Designing a nanobody against a phage tail assembly protein

The target, a phage tail assembly protein from Burkholderiaceae: MTHSNPDTTPSTDPTATNRQADPFQPFCTLELCLPIEVNGEPVQSLTVRRPTVRDNILAVKAGKAQNMVPAEEDLQLFAGLTGLTPPQLMQLDMADFLALQEIYANFLKRPPKS

The starting nanobody, numbered sequentially along the chain: QVQLVESGGGLVQAGGSLRLSCAASGFTLSNSITHWYRQAPGKEREWVAAIDTARGSTHYADSVKGRFTISRDNAKNTVYLQMNSLKPEDTAVYYCNVQLMSSDEPGGIYWGQGTQVTVSA

All structures and effects on binding here are computed predictions, not measurements.

Trial 1. Is binding better after I51V+S57L in the binder's CDR2?

Prediction: Better, yes. Position 51 only grazes target F27 with either side chain, while leucine at 57 offers target P26 more nonpolar surface than serine did. The binder shifts: its P106 backbone gains a hydrogen bond to target N39, its N31 and D52 lose their bonds to target R49, and D52 eases off target F27. Neither mutation can be credited alone, and both are carried forward.

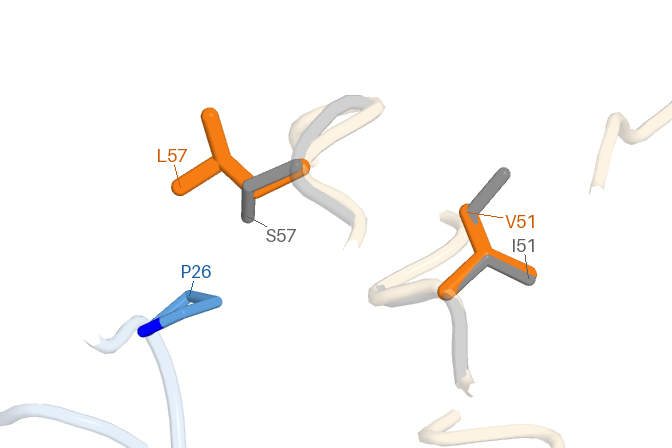
S57L and I51V with target P26, the old binder laid onto the new pose; old side chains are gray, new ones orange and target residues blue. Only one of the repeated predictions is pictured each time, with dashes for its possible hydrogen bonds; a bond that most other predictions lack is treated as absent in the text.

Trial 2. Is the D52Y variant a poorer binder than the best design so far?

Prediction: Yes, a far poorer binder. In CDR2, D52 only brushes target F27 and R49, yet with tyrosine the model cannot place the binder reliably. A bulky, uncharged ring may be a poor substitute for a small acid beside arginine.

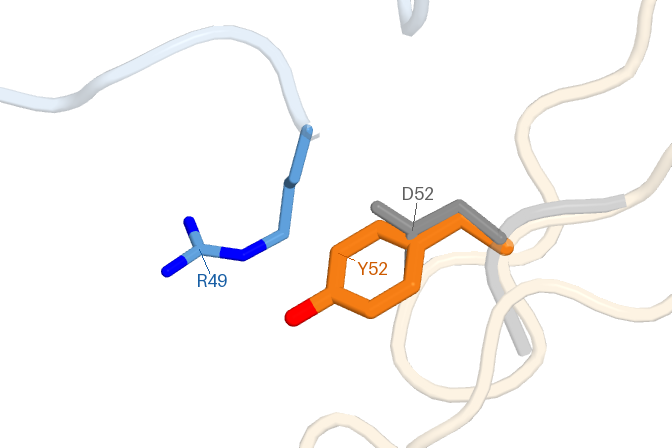
D52Y with target R49, laid onto the earlier pose.

Trial 3. Is it true that D52N+R55S+G107F would leave binding unaffected?

Prediction: No, binding would drop sharply, and no dependable complex emerges. Binder R55 in CDR2 had rested against target R49, despite their shared charge, and hydrogen-bonded to the target's R50 backbone. The backbone of G107 in CDR3 had bonded to target N39 and G83. With both altered and the charge at 52 removed, the cause cannot be isolated.

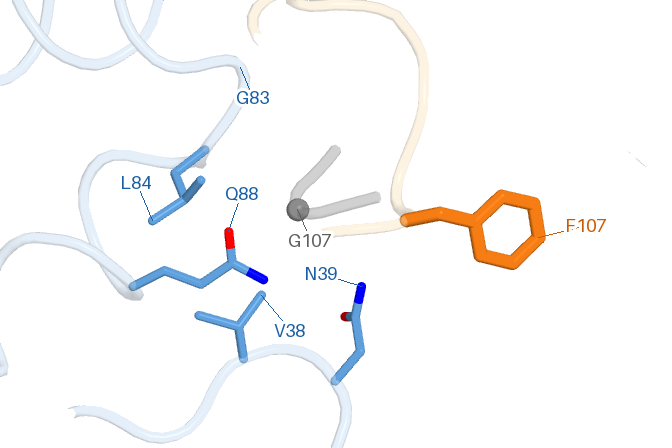
G107F with target V38, N39, G83, L84 and Q88, laid onto the earlier pose.

Trial 4. Is binding enhanced by the D52N+R55L variant?

Prediction: No, greatly diminished. The binder's placement is uncertain even with G107 intact. Leucine cannot make arginine's hydrogen bond to the target's R50 backbone, and asparagine offers target R49 no negative charge. Either loss could be responsible.

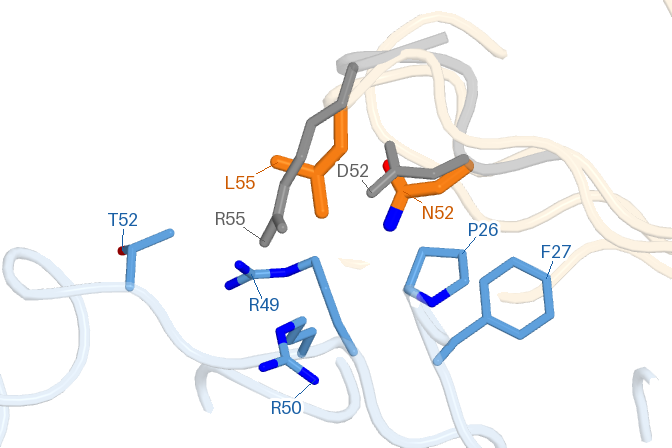
R55L and D52N with target F27, R49 and R50, laid onto the earlier pose.

Trial 5. Up, down, or flat: binding after S102D?

Prediction: Up. This CDR3 position has no consistent contact with the target as serine or aspartate, so the effect appears indirect. Elsewhere, binder N31 regains its hydrogen bond to target R49, D52 regains its salt bridge to the same arginine, and L57 reaches target F24. S102D is kept.

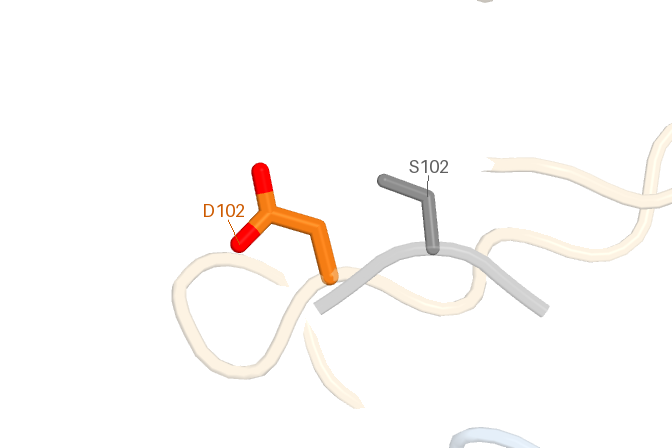
S102D, with no target residue close enough to draw.

Trial 6. Can you tell me whether binding gets worse or better with L57V?

Prediction: Much worse, most likely. Leucine lies against both F24 and P26 of the target, whereas the shorter valine reaches only P26. As the binder moves, its H59 leaves target P26 and its P106 loses the bond to target N39, although its I109 meets target L84. Reach seems to matter at 57, as well as nonpolar character.

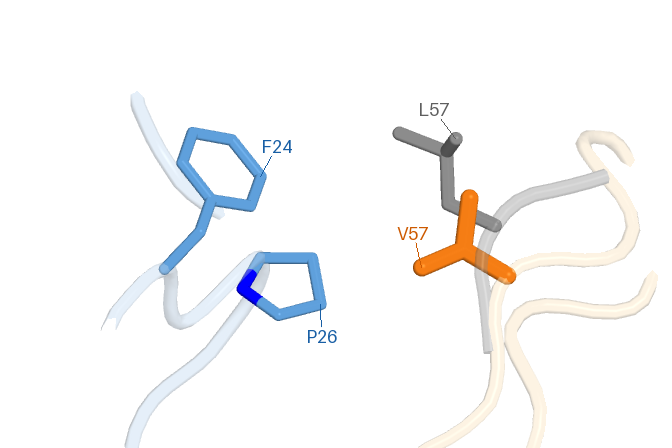
L57V with target F24 and P26.

Trial 7. Is binding better after Q99Y+P106W+G107D in CDR3?

Prediction: No, it is far worse, with no trustworthy pose. Binder Q99 had hydrogen-bonded to the target backbone at T47 and T82, P106 had leaned on target T85, and the backbone at 106 and 107 had bonded to target N39. Two large rings and a charge may disrupt this close fit, though their separate effects are unknown.

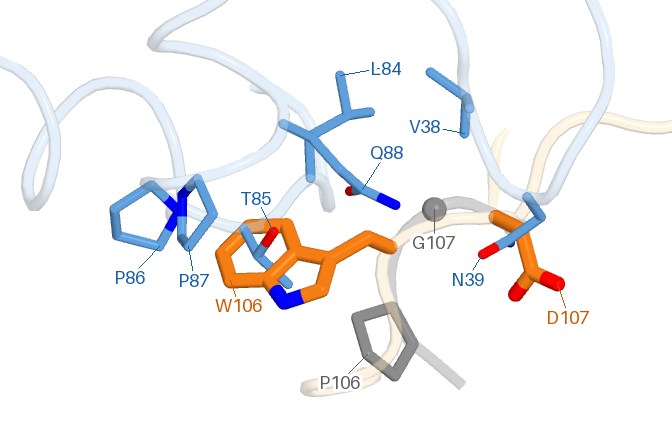
P106W and G107D with target N39, L84, T85 and Q88, laid onto the earlier pose.

Trial 8. Is the S32E+L57S variant a poorer binder than the best design so far?

Prediction: Yes, much poorer, and the model settles on no clear complex. S32 in CDR1 had only skimmed target R49, while L57 had covered target F24 and P26. Losing that nonpolar cover is a plausible cause, given the valine result, but the glutamate may contribute.

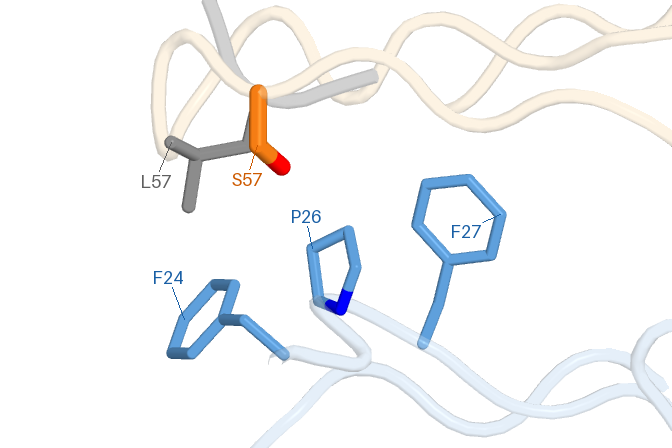
L57S with target F24, P26 and F27, laid onto the earlier pose.

Trial 9. Is it true that T58S would leave binding unaffected?

Prediction: Yes, essentially unaffected. This CDR2 threonine is at the fringe of target P26 and F27, and serine still grazes P26, so the methyl group seems dispensable. Binder L57 loses touch with target F24, showing that this contact alone cannot explain the cost of L57V. T58 stays.

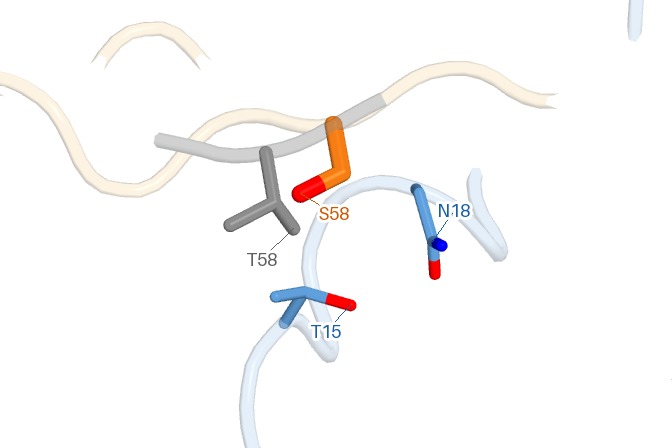
T58S with target T15 and N18.

Trial 10. Is binding enhanced by the R55K variant?

Prediction: No, severely diminished. In the best design so far, binder R55 lies against target R49, hydrogen-bonds to the target's R50 backbone and forms a salt bridge with the target's D55. Lysine merely brushes target R50 and T52, the pose moves, and binder H59 leaves target P26. Positive charge is apparently not enough without arginine's broad, flat group and its several hydrogen bond donors.

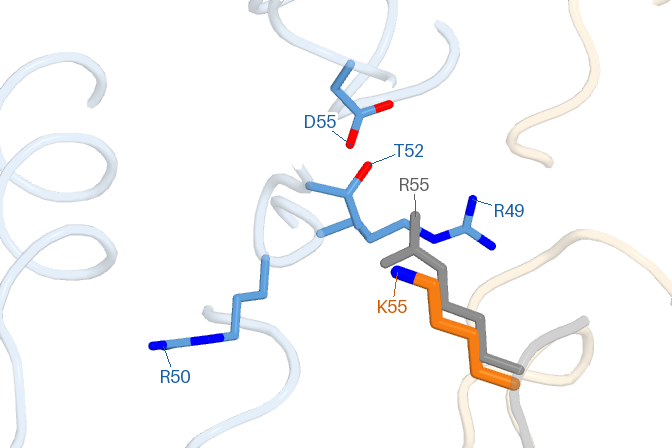
R55K with target R49, R50, T52 and D55.

Trial 11. Up, down, or flat: binding after L100N+M101I+G107E in CDR3?

Prediction: Far down, with no reliable placement. Binder L100 had little contact, but M101 had nestled against target R49, L81 and T82. Branched isoleucine may not fit where flexible methionine does, and glutamate may disturb the backbone bonds from G107 to target N39 and G83. No single mutation can be blamed.

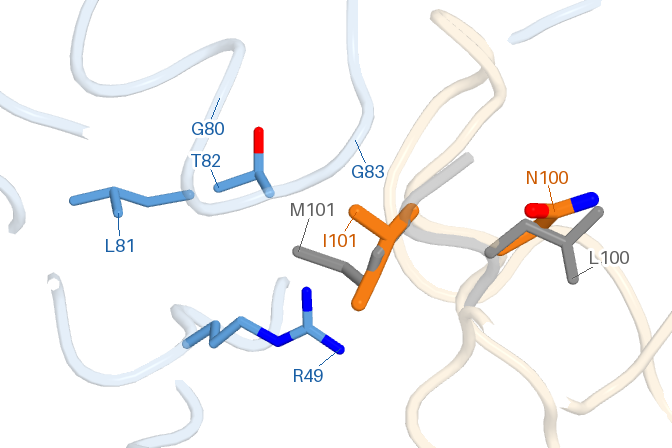
M101I and L100N with target R49, L81, T82 and G83, laid onto the earlier pose.

Trial 12. Can you tell me whether binding gets worse or better with H35N+T58F?

Prediction: Worse, most likely. At 35 in CDR1, asparagine keeps histidine's hydrogen bond to target T47 but lacks the ring that pressed against it. Phenylalanine at 58 adds bulk without closer contact. Binder R45 gains a salt bridge to target E31, while L57 loses target F24 and P106 its bond to target N39. Either mutation could account for the decline.

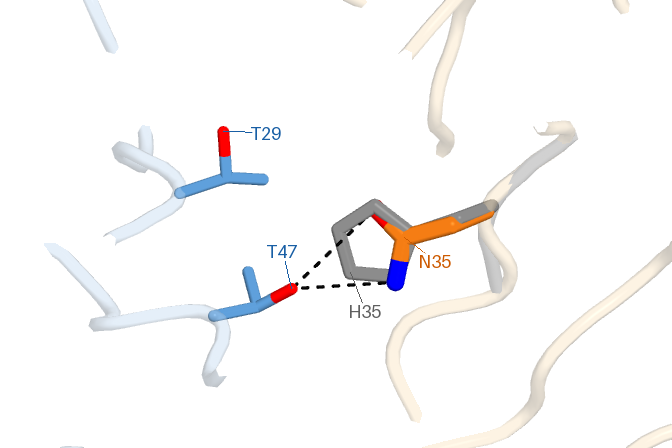
H35N with target T29 and T47, the old binder laid onto the new pose.

Trial 13. Is binding better after N31D+H59N+S103K?

Prediction: Better, yes. At 31 in CDR1, aspartate turns a hydrogen bond with target R49 into a salt bridge, giving that arginine a second acidic partner alongside binder D52. At 59 in CDR2, asparagine keeps target F27 but gives up histidine's contacts with Q25 and P26. Position 103 in CDR3 has no lasting contact either way. The salt bridge is a plausible source of the gain, though untested alone. All three mutations are carried forward.

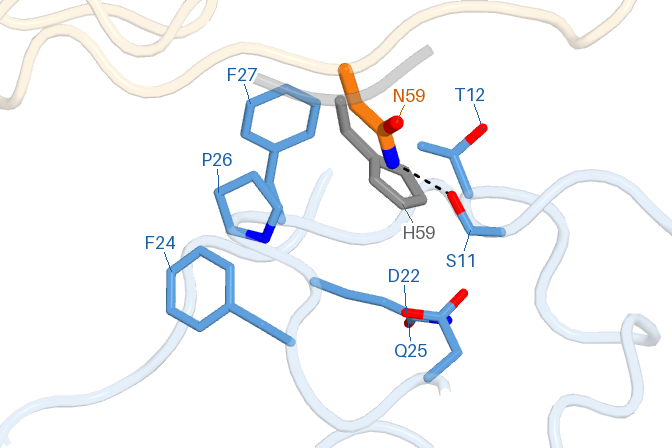
H59N with target F24, Q25, P26 and F27.

Trial 14. Is the G107L variant a poorer binder than the best design so far?

Prediction: Yes, a poorer binder. Leucine preserves the backbone hydrogen bond to target N39 but loses the one to target G83. Having no side chain probably lets glycine bring the two backbones together, consistent with the poor showing of every earlier variant that replaced it.

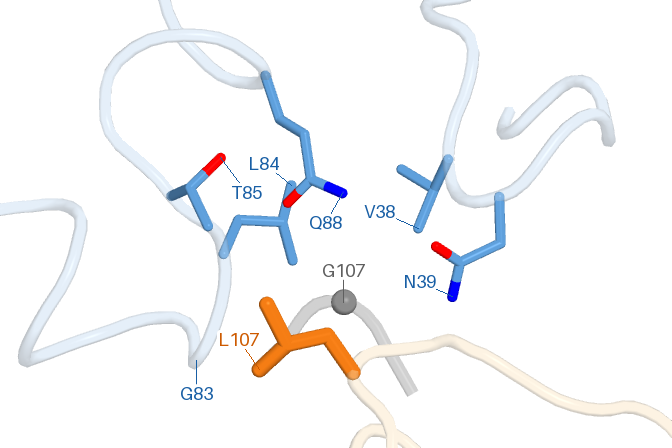
G107L with target N39, G83, L84 and T85.

Trial 15. Is it true that S32D would leave binding unaffected?

Prediction: No, binding would drop. Serine lightly touches target R49, but aspartate finds no regular partner, and binder I33 moves against R49. An acid near this arginine seems useful only when positioned to pair with it; the contacts do not otherwise explain the loss.

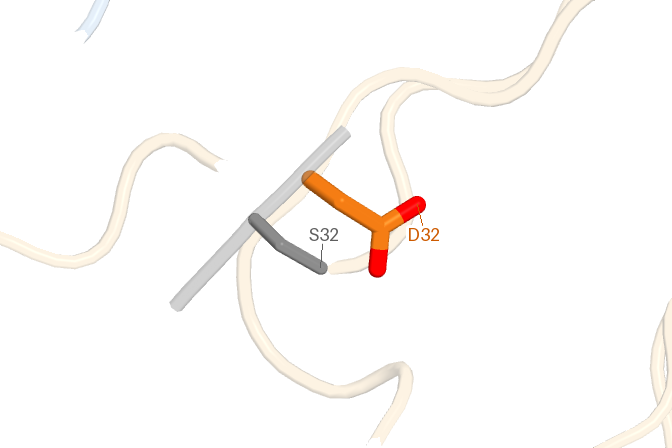
S32D, with no target residue close enough to draw.

Trial 16. Is binding enhanced by the P106G variant?

Prediction: No, essentially unaltered. Proline's contact with target T85 gives way to a backbone hydrogen bond with target Q88, and binder K103 comes to rest on target A79 and G83. The gains and loss may cancel. P106 stays.

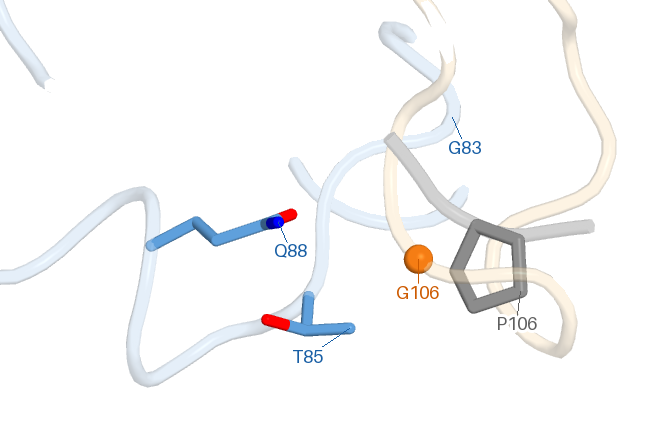
P106G with target G83, T85 and Q88.

Trial 17. Up, down, or flat: binding after D52Y, now that the binder also carries D31?

Prediction: Steeply down. Aspartate at 52 sits against target F27 and forms a salt bridge with target R49. Tyrosine touches R49, as does binder I33, but cannot pair with its charge. Binder D31 also loses its salt bridge to R49, and binder R55 parts from that residue. D52 thus appears to organize the whole cluster.

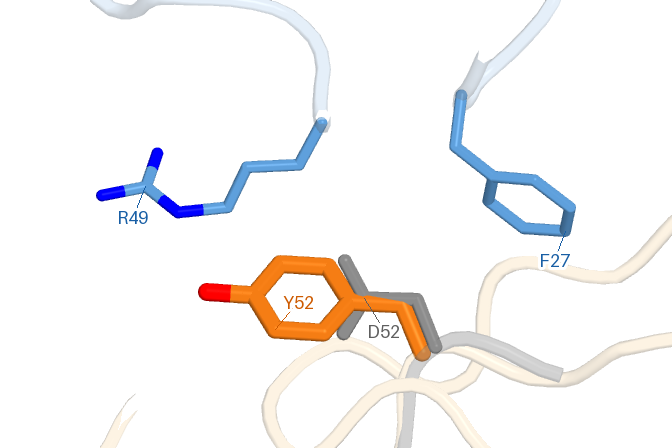
D52Y with target F27 and R49.

Trial 18. Can you tell me whether binding gets worse or better with A54S+R55G+N59H in CDR2?

Prediction: Far worse, most likely, with no credible pose. Binder A54 had scarcely met target R49, and N59, which rests on target F27, reverts to a histidine that earlier designs accommodated. That leaves R55G the main suspect, since it removes the side chain linking target R49, R50 and D55.

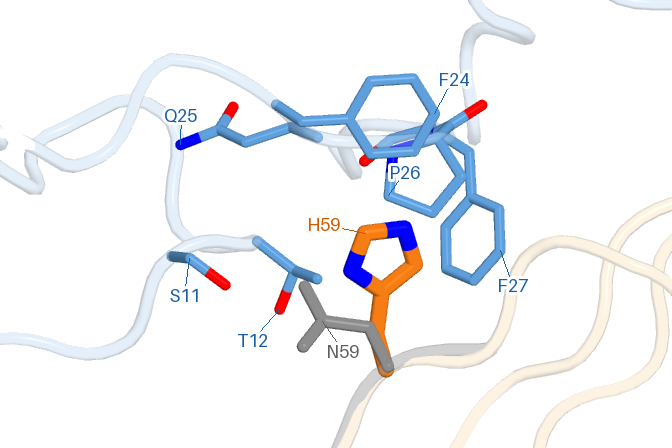
N59H with target F24, Q25, P26 and F27, laid onto the earlier pose.

The best design overall comes from trial 13 and carries N31D+I51V+S57L+H59N+S102D+S103K. It is predicted to bind far better than the starting nanobody, with a confidently modelled interface.

Its sequence: QVQLVESGGGLVQAGGSLRLSCAASGFTLSDSITHWYRQAPGKEREWVAAVDTARGLTNYADSVKGRFTISRDNAKNTVYLQMNSLKPEDTAVYYCNVQLMDKDEPGGIYWGQGTQVTVSA

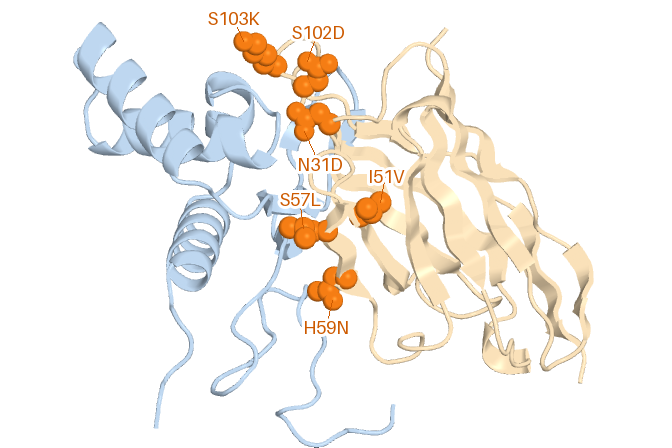
The final complex, target pale blue and binder pale orange, with side chains that differ from the start as orange spheres.

The predictions favor a binder that surrounds target R49, with aspartates at 31 and 52 pairing with its charge and arginine at 55 lying alongside it while bonding to the target's R50 backbone and D55. They favor leucine at 57 over target F24 and P26, with binder I33, A50, D52 and N59 around target F27. Binder H35 and Q99 supply hydrogen bonds at target T47, and nonpolar M101 and I109 rest by target L81 and V43 respectively, though none of these was tested alone. Glycine is preferred at 107, for backbone bonds to target N39 and G83, and aspartate at 102 seems to help indirectly.

Serine at 58 and glycine at 106 are predicted to be tolerated. The changes to avoid, on these predictions, are a bulky ring at 52, replacing R55 even with lysine, shortening L57, adding a side chain at 107, and placing an acid at 32.